# Reading side-chain replacements in a nanobody against a tetratricopeptide repeat protein

The target was a tetratricopeptide repeat-containing protein from a bilaterian animal, possibly just one domain of it. The site was a mostly helical surface with both hydrophobic and charged side chains, and the binder was a 113-residue nanobody (VHH).

Target sequence: MEGKELKATLKLARDAIRAKEYKETLKHCKSILKHDKSNYNALVFVGVAAEGLEQPEQAIAAYRKATDIAPEQGLAWQGLCSFYEKADKEAYKADLAMVYEKLMHLCSE

Starting nanobody: QVQLQESGGGLVQAGGSLRLSCAASGNISSIDRMGWYRQAPGKEREFVAAISWDGITNYADSVKGRFTISRDNAKNTVYLQMNSLKPEDTAVYYCASIASGYWGQGTQVTVSS

The two are predicted to dock like this:
């Protein structure tokens, strides 16, 4: 899956997110990730959809994989930031501090 | 464009207290989560404390229990109350609009033994 088909499928995933159809979002993302398991945008969309479906472990895993793939892109870091703030757990305080540092670094450049 | 201006730094003896202020002006819609960072000579800038718009706070372990971050959203101002200061707290303290990428110019805090 490349080029025109990839762009169309990403658009379908984005449209499903806007409609809050998170199961449909995951369907499109899985199709993309079957052929490109390192697609940054698809992983970010998995994170968003998993949060919408109240699946926090899947959301964190998707966001973290996205930050490993393209640590210079801010969307996944912002997703982690919002996730950790909402969870407001002691176990996440160190991770959230690191995310704050990363976000500030990305904006400085 | 947001302007951040720190104040309240200075020289204080160990065990003393200081209160830093950070006033935001300009396009204030960009100030959501705010933070304090510090940089000592020869060291990398490090996180000190953060506060979300809704008041969720986060602190570095080295300052937890001694420093308190707060905000007054009506005044677009963030504060850092620093108690039980140690010489190791000596640094330039920077206010920041986290994720929006705005930094203040910094205020020097010097803690003498």
């Amino acid at each position: 899956m490349e080029g025109k088909e990839l762009k169309a499928t990403l658009k379908l995933a984005r449209d499903a997110i806007r409609a809050k159809e998170y199961k449909e979002t995951l369907k499109h993302c899985k199709s993309i990730l079957k052929h490109d398991k390192s697609n940054y945008n698809a992983l970010v969309f998995v994170g968003v959809a998993a949060e919408g479906l109240e699946q926090p472990e899947q959301a964190i895993a998707a966001y973290r994989k996205a930050t490993d793939i393209a640590p210079e892109q801010g969307l996944a870091w912002q997703g982690l930031c919002s996730f950790y703030e909402k969870a407001d757990k002691e176990a996440y305080k160190a991770d959230l501090a690191m995310v704050y540092e990363k976000l500030m670094h990305l904006c400085s450049e | 464009q947001v302007q951040l201006q720190e104040s309240g730094g200075g020289l204080v003896q160990a065990g003393g207290s200081l209160r830093l202020s950070c006033a935001a002006s300009g396009n204030i819609s960009s100030i959501d989560r705010m933070g304090w960072y510090r940089q000592a000579p020869g060291k990398e800038r490090e996180f000190v404390a953060a506060i979300s718009w809704d008041g969720i706070t986060n602190y570095a372990d080295s300052v937890k229990g001694r420093f308190t971050i707060s905000r007054d959203n009506a005044k677009n101002t963030v504060y850092l109350q620093m108690n039980s200061l140690k010489p190791e707290d000596t640094a330039v303290y920077y206010c920041a609009s986290i994720a929006s990428g705005y930094w203040g110019q910094g205020t020097q805090v010097t803690v003498s033994s």

Nothing here was measured: all structures and binding effects were computational predictions. Numbering runs sequentially along each chain and follows no antibody scheme.

In the starting model, the binder's R33 in CDR1 lay against target C81, E85 and Y100, forming a salt bridge with E85. Binder F47, A50 and I98 also met Y100, while A96, I98 and W103 touched target M104. Framework K64 paired with target E90. Each candidate was built on the running best and compared with it.

## Candidate 1: T57Y and I98V

Introducing T57Y and I98V into the binder decreased its predicted affinity for the target. T57 in CDR2 had made no steady contact, whereas I98 in CDR3 had rested on target Y100 and M104. Valine has one carbon fewer to fill that hydrophobic space, and tyrosine adds considerable bulk at 57. The candidate could not be placed reliably on the target, and either replacement could have been responsible.

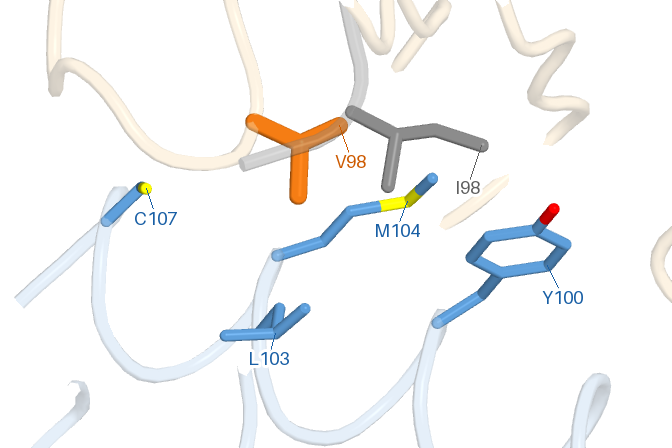
I98V near target Y100, L103, M104 and C107, with the old side chain in gray, the new one in orange and target residues in blue. The close-ups each come from a single predicted structure, whose polar contacts are dashed; only those that persist from model to model count as bonds in the text.

## Candidate 2: N58A

Following N58A, the modelled complex was more stable. The CDR2 asparagine had only grazed target K93, L96 and Y100, but alanine settled against L96, A97 and Y100. A small methyl group probably suited this largely nonpolar patch better than an amide, which pays a price for leaving water without finding hydrogen-bond partners. N58A was carried forward.

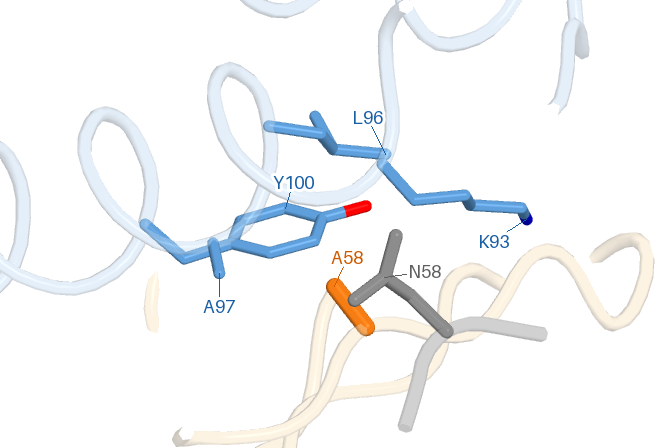
N58A beside target K93, L96, A97 and Y100.

## Candidate 3: S52R and A58V

Carrying S52R and A58V, the nanobody was predicted to be a weaker binder than the running best. In CDR2, S52 had only brushed target E85 and Y100; arginine lay against E85 and hydrogen-bonded to its backbone. Valine at 58 kept target A97 and Y100 but lost L96.

Elsewhere, binder R33 lost its hydrogen bond to target S82, I56 left D88, and the K64 salt bridge to E90 disappeared. One or both larger side chains may have disturbed the fit at a cost the new hydrogen bond could not repay.

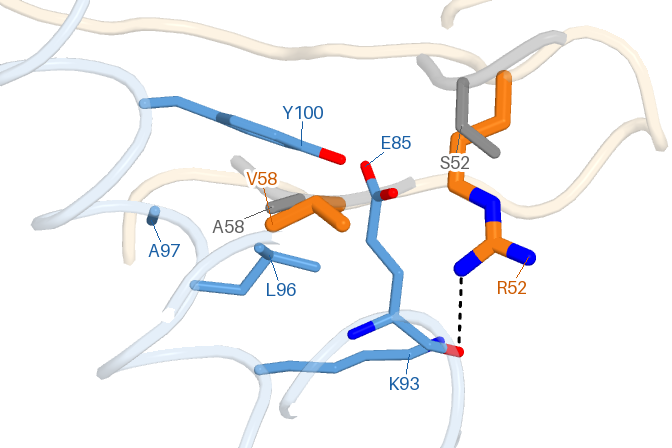
S52R and A58V with target E85, K93, L96, A97 and Y100.

## Candidate 4: I56L

Introducing I56L sharply decreased the predicted affinity. This CDR2 isoleucine had leaned on target E85 and D88, and with leucine no dependable binding arrangement emerged. The two residues are equal in size and similarly hydrophobic, so shape was the likely issue: isoleucine branches at the beta carbon, next to the backbone, and leucine one carbon farther out.

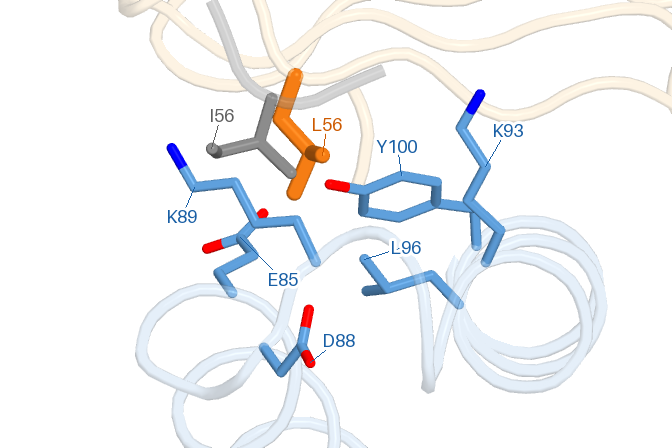
I56L among target E85, D88, K89, K93, L96 and Y100.

## Candidate 5: I56V

Following I56V, the complex was predicted to be about equally stable. Valine kept the contacts with target E85 and D88. It shares isoleucine's beta branching, which suggested that the branch mattered more here than the extra carbon. With no clear gain, the running best kept I56.

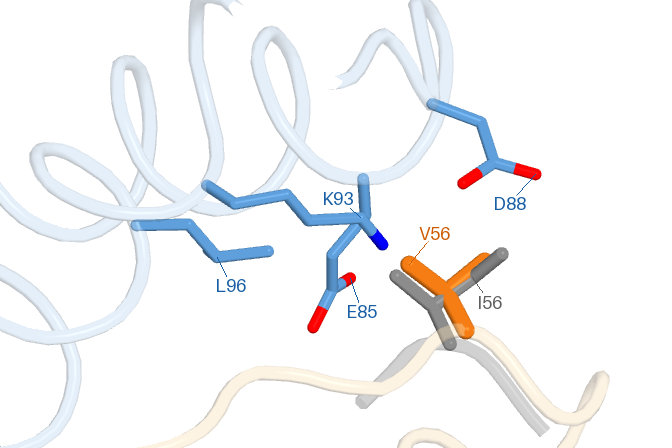
I56V next to target E85, D88, K93 and L96.

## Candidate 6: G35I and A50G

Carrying G35I and A50G, the nanobody was predicted to bind more strongly than the running best. G35 in CDR1 had lacked any lasting contact, and isoleucine reached target M104, a good hydrophobic partner. In CDR2, trimming A50 to glycine left only a faint touch on target Y100.

Binder F47 also gained M104, and R45 gained packing and a hydrogen bond with target S108. In exchange, binder A96 left M104, Y37 lost a hydrogen bond to the Y100 backbone, and K64 lost its salt bridge to E90. Glycine may have made room for the isoleucine on the neighboring strand, but neither was tested alone. Both were carried forward.

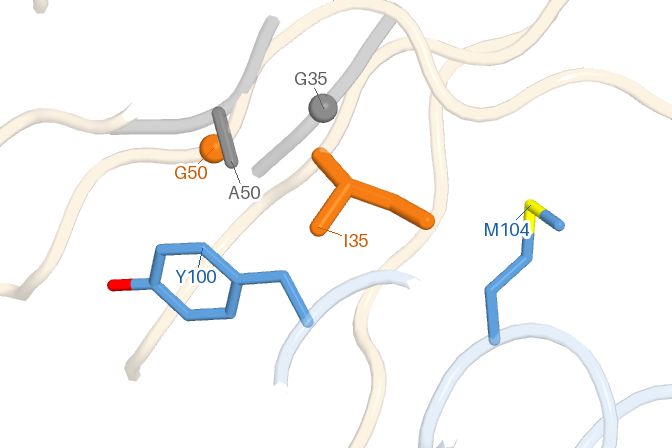
G35I and A50G with target Y100 and M104.

## Candidate 7: R33M and S52D

Introducing R33M and S52D greatly lowered the predicted affinity, and the binder's position became uncertain. R33 had lain along target C81 and Y100 while hydrogen-bonding to S82 and pairing with E85. Methionine could mimic its nonpolar stem but not its charged tip. S52 had also touched E85, so aspartate risked placing one negative charge beside another. Both effects were plausible, and this pair could not separate them.

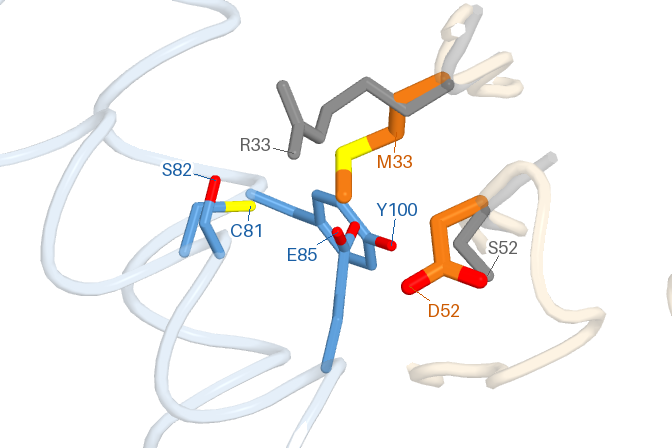
R33M and S52D laid onto the earlier design's pose, near target C81, S82, E85 and Y100.

## Candidate 8: I56V and A99T

Following I56V and A99T, the modelled complex was more stable. V56 again preserved the contacts with target E85 and D88. In CDR3, A99 had had no consistent partner, and threonine just reached target Q78. Binder I98 gained packing on M104, while R45 lost its packing on S108.

Since I56V alone had been about neutral, A99T was the likelier contributor, although that test preceded the replacements at 35 and 50. So light a touch on Q78 hardly explained the gain; threonine may instead have helped position the adjacent I98. Both replacements joined the running best.

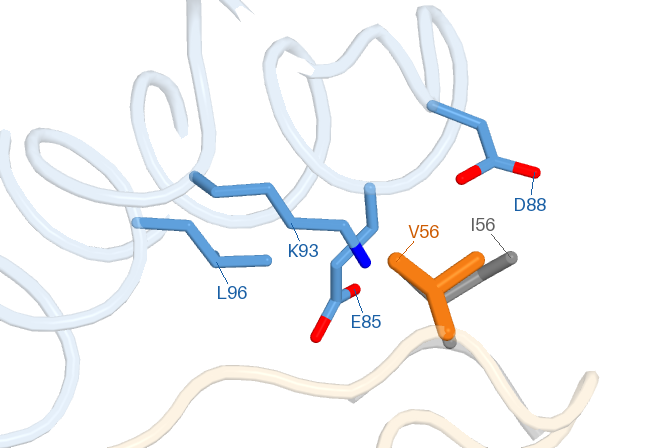
I56V with target E85, D88, K93 and L96.

## Candidate 9: R33M and G50D

Carrying R33M and G50D, the nanobody was expected to be a much weaker binder, and no trustworthy pose was found. Methionine again removed the charged group that had engaged target S82 and E85. At 50, glycine had lightly touched target Y100, and aspartate would probably have been a poorly solvated charge beside that ring. Either could have accounted for the loss.

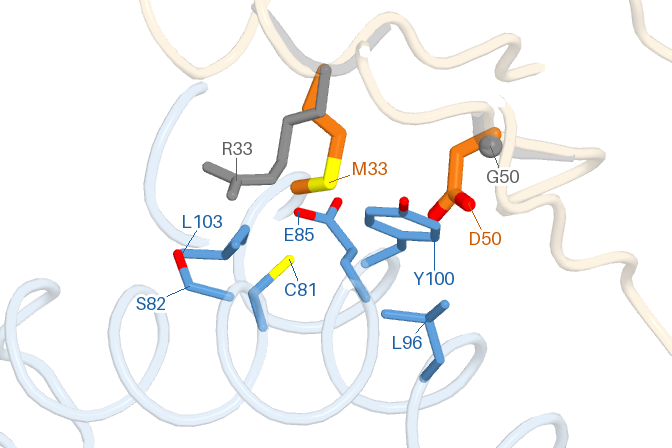
R33M and G50D laid onto the earlier design's pose, with target C81, S82, E85, L96, Y100 and L103.

## Candidate 10: G50T and A58R

Introducing G50T and A58R cut the predicted affinity substantially. Threonine made fuller contact with target Y100 than glycine had. Arginine gave up alanine's patch of L96, A97 and Y100, instead lying against E85, hydrogen-bonding to its backbone and forming a salt bridge with D88.

The whole pose shifted. Binder A96 and I98 reached target C107 and T99 hydrogen-bonded to Q78, but R33 and I35 came off Y100, and F47 left A97. The new polar contacts apparently could not compensate for the packing surrendered.

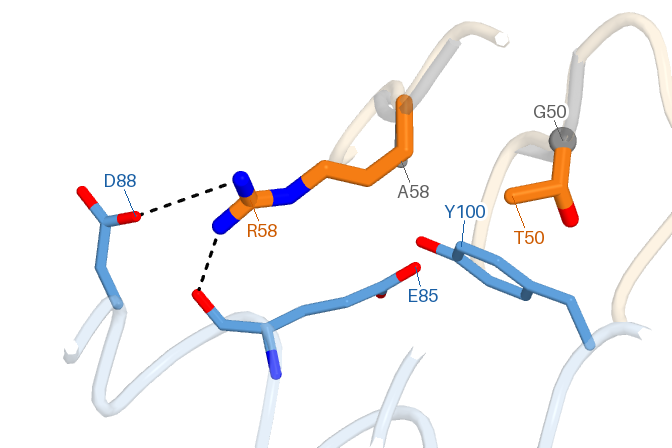
G50T and A58R with target E85, D88 and Y100, the old binder laid onto the new pose.

## Candidate 11: I51Y and Y59W

Following I51Y and Y59W, the predicted complex was far less stable. Before and after, these CDR2 positions only skimmed the target, 51 at Y100 and 59 at A97. Binder I98 lost its contact with M104, but that seemed too little to explain so large a drop. Position 51 usually points into a nanobody's core, so tyrosine may have strained the fold.

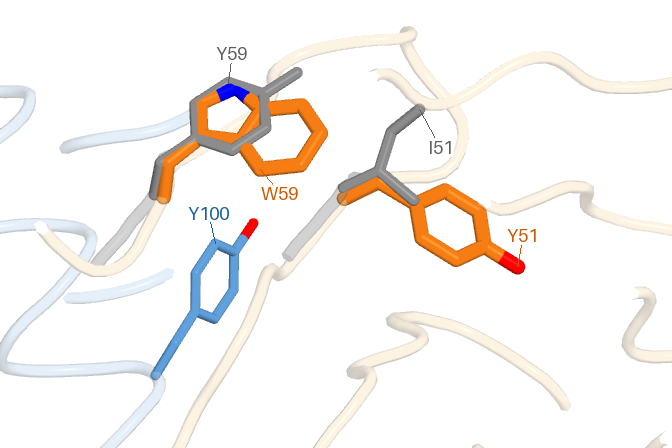
I51Y and Y59W with target Y100.

## Candidate 12: R33Y

Carrying R33Y, the nanobody was predicted to bind much more weakly than the running best. Arginine's contacts with target C81, S82, E85 and Y100 gave way to an unresolved binding arrangement. Tyrosine can pack and hydrogen-bond, but its rigid, neutral ring cannot form the E85 salt bridge. This replacement came alone, so it showed directly that position 33 was sensitive.

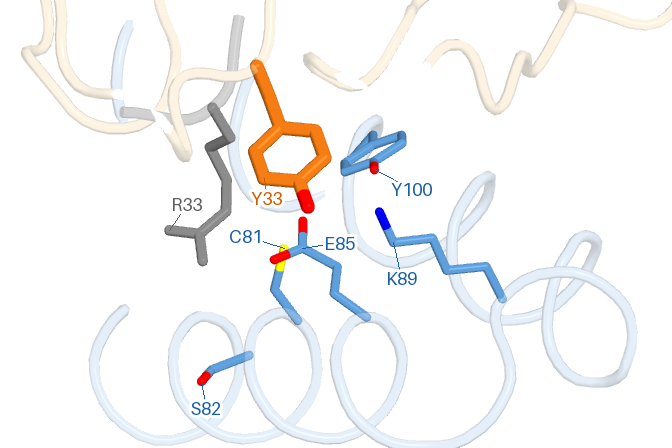
R33Y near target C81, S82, E85, K89 and Y100.

## Candidate 13: I51L and S52D

Introducing I51L and S52D strongly decreased the predicted affinity and left the pose in doubt. I51 had made only marginal contact with target Y100, whereas S52 had nestled against E85 and made a backbone hydrogen bond with Y100. Aspartate may have crowded or repelled E85, though an effect of leucine on the loop's support could not be excluded.

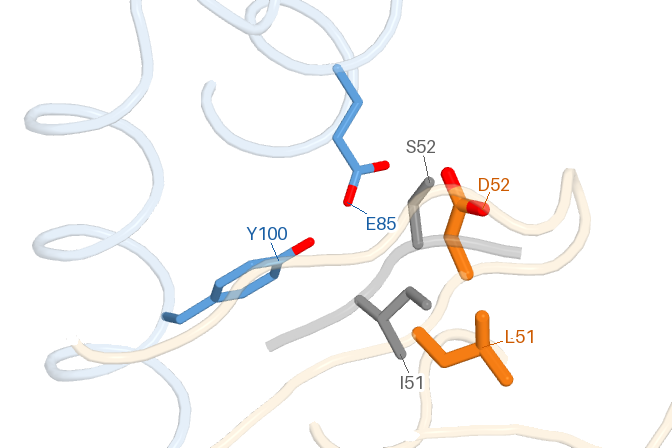
I51L and S52D beside target E85 and Y100.

## Candidate 14: S52F

Following S52F, the computed complex was much less stable. Serine had fitted against target E85 and Y100, but with phenylalanine the nanobody found no convincing position. A large nonpolar ring probably needed more room than this spot offered, and it would have been a poor neighbor for the glutamate's charge.

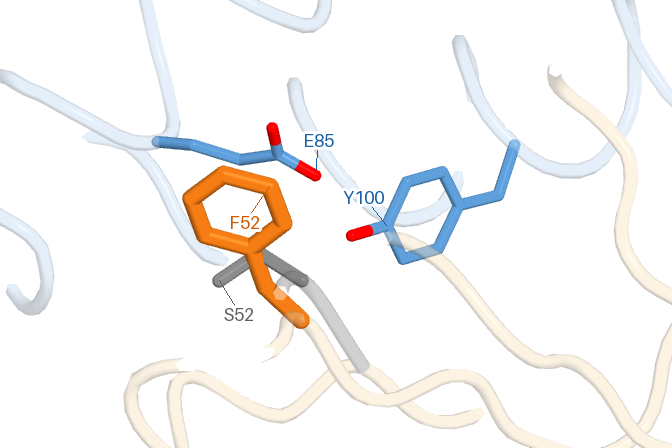
S52F beside target E85 and Y100.

## Candidate 15: R33H

Carrying R33H, the nanobody was predicted to be a far weaker binder. Histidine still touched target E85 and Y100 and hydrogen-bonded to E85. However, the salt bridge, the S82 hydrogen bond and the C81 contact were gone, and binder I98 lost M104. Being shorter and mostly uncharged at neutral pH, histidine seemed able to do only part of arginine's job.

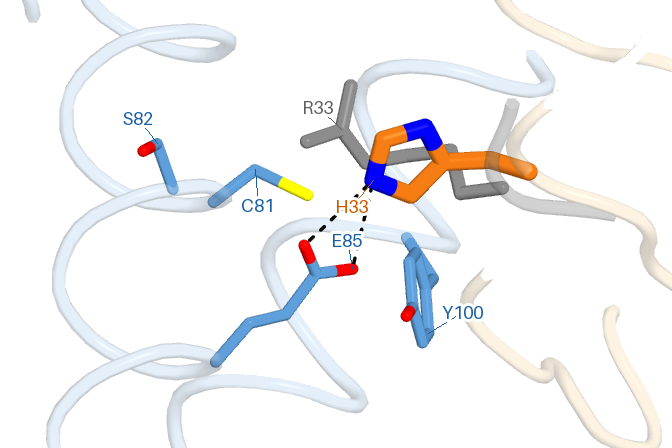
R33H with target C81, S82, E85 and Y100.

## Candidate 16: S52V

Introducing S52V caused a large fall in predicted affinity. Valine stayed against target E85, but the backbone hydrogen bond with Y100 vanished. Binder R33 also lost its bond to S82, I35 left Y100, and V56 left E85. Even this modest, nonpolar enlargement appeared to unsettle the neighbors, suggesting a tight space suited to serine.

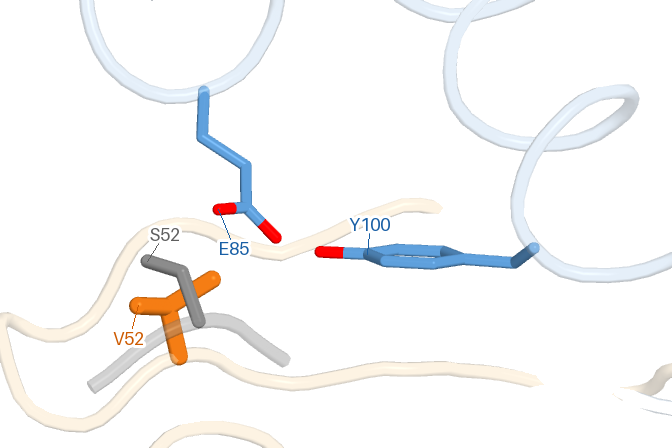
S52V next to target E85 and Y100.

## Candidate 17: R33K and S52Y

Following R33K and S52Y, the modelled complex was far less stable, and its geometry could not be pinned down. Lysine kept the positive charge but lacked the broad guanidinium group with which arginine had engaged both S82 and E85 on the target. Tyrosine brought a ring to serine's spot by E85 and Y100. Given the result with S52F, that alone might have sufficed, so lysine's own effect remained unknown.

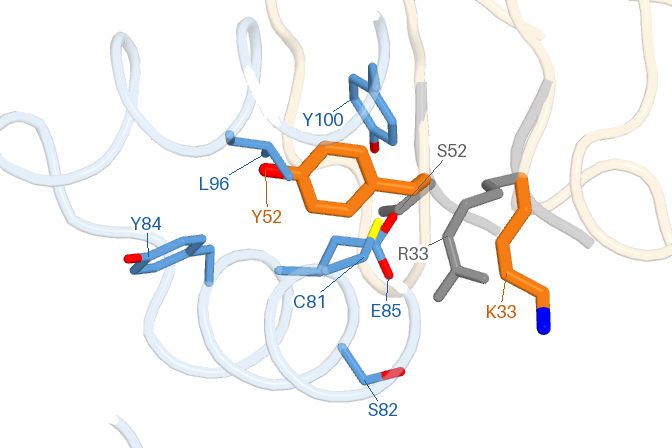
R33K and S52Y laid onto the earlier design's pose, with target C81, S82, Y84, E85, L96 and Y100.

## Candidate 18: I98Y

Carrying I98Y, the nanobody was expected to bind more weakly than the running best. Isoleucine had sat against target Y100, L103 and M104. Tyrosine kept L103 and reached C107 but lost Y100 and M104. The long, flat ring probably fitted this hydrophobic surface less snugly than a branched aliphatic chain.

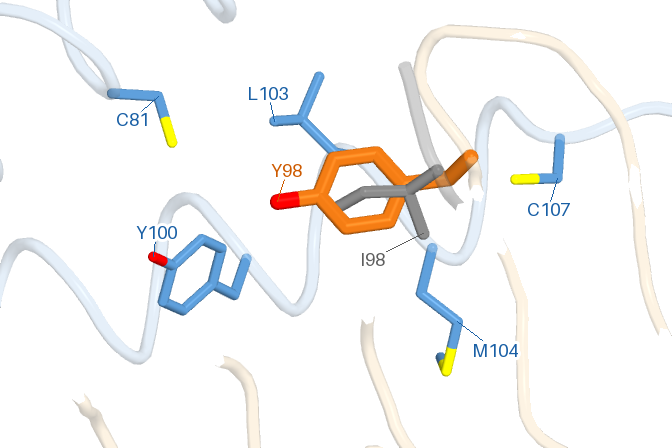
I98Y among target C81, Y100, L103, M104 and C107.

## The final design and what the target wants

The best design overall was candidate 8, which differed from the start by G35I, A50G, I56V, N58A and A99T. It was predicted to bind far better than the starting nanobody, and its interface was modelled with confidence.

Final nanobody: QVQLQESGGGLVQAGGSLRLSCAASGNISSIDRMIWYRQAPGKEREFVAGISWDGVTAYADSVKGRFTISRDNAKNTVYLQMNSLKPEDTAVYYCASITSGYWGQGTQVTVSS

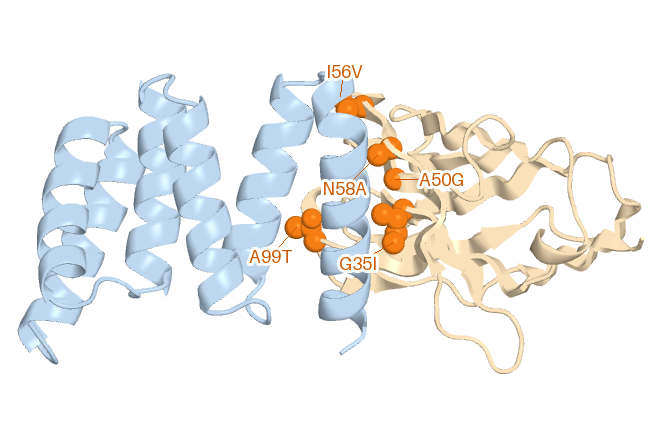
The whole final complex, with the target in pale blue, the binder in pale orange and the side chains that differ from the start as orange spheres.

The predictions favored close nonpolar packing around target Y100 and M104. Binder I35, F47 and I98 touched both, and a small alanine at 58 covered L96, A97 and Y100. Isoleucine at 35 was favored together with glycine at 50. Framework residues completed this face, with Y37 on target M104, W103 on C107 and R45 hydrogen-bonded to S108.

Around target E85, the models preferred arginine at 33 for its reach, charge and hydrogen bonding, a small serine at 52, and beta-branched valine or isoleucine at 56. Binder T57 added a backbone hydrogen bond with target K93, and threonine at 99 was favored in combination with V56.

The predictions argued against replacing R33, enlarging S52, or putting leucine at 56 or tyrosine at 98. Acidic residues at 50 or 52, larger residues at 58 and changes at 51 also fared poorly, though only in pairs. New hydrogen bonds or salt bridges brought no predicted benefit when they came at the expense of the packing on L96, A97 and Y100.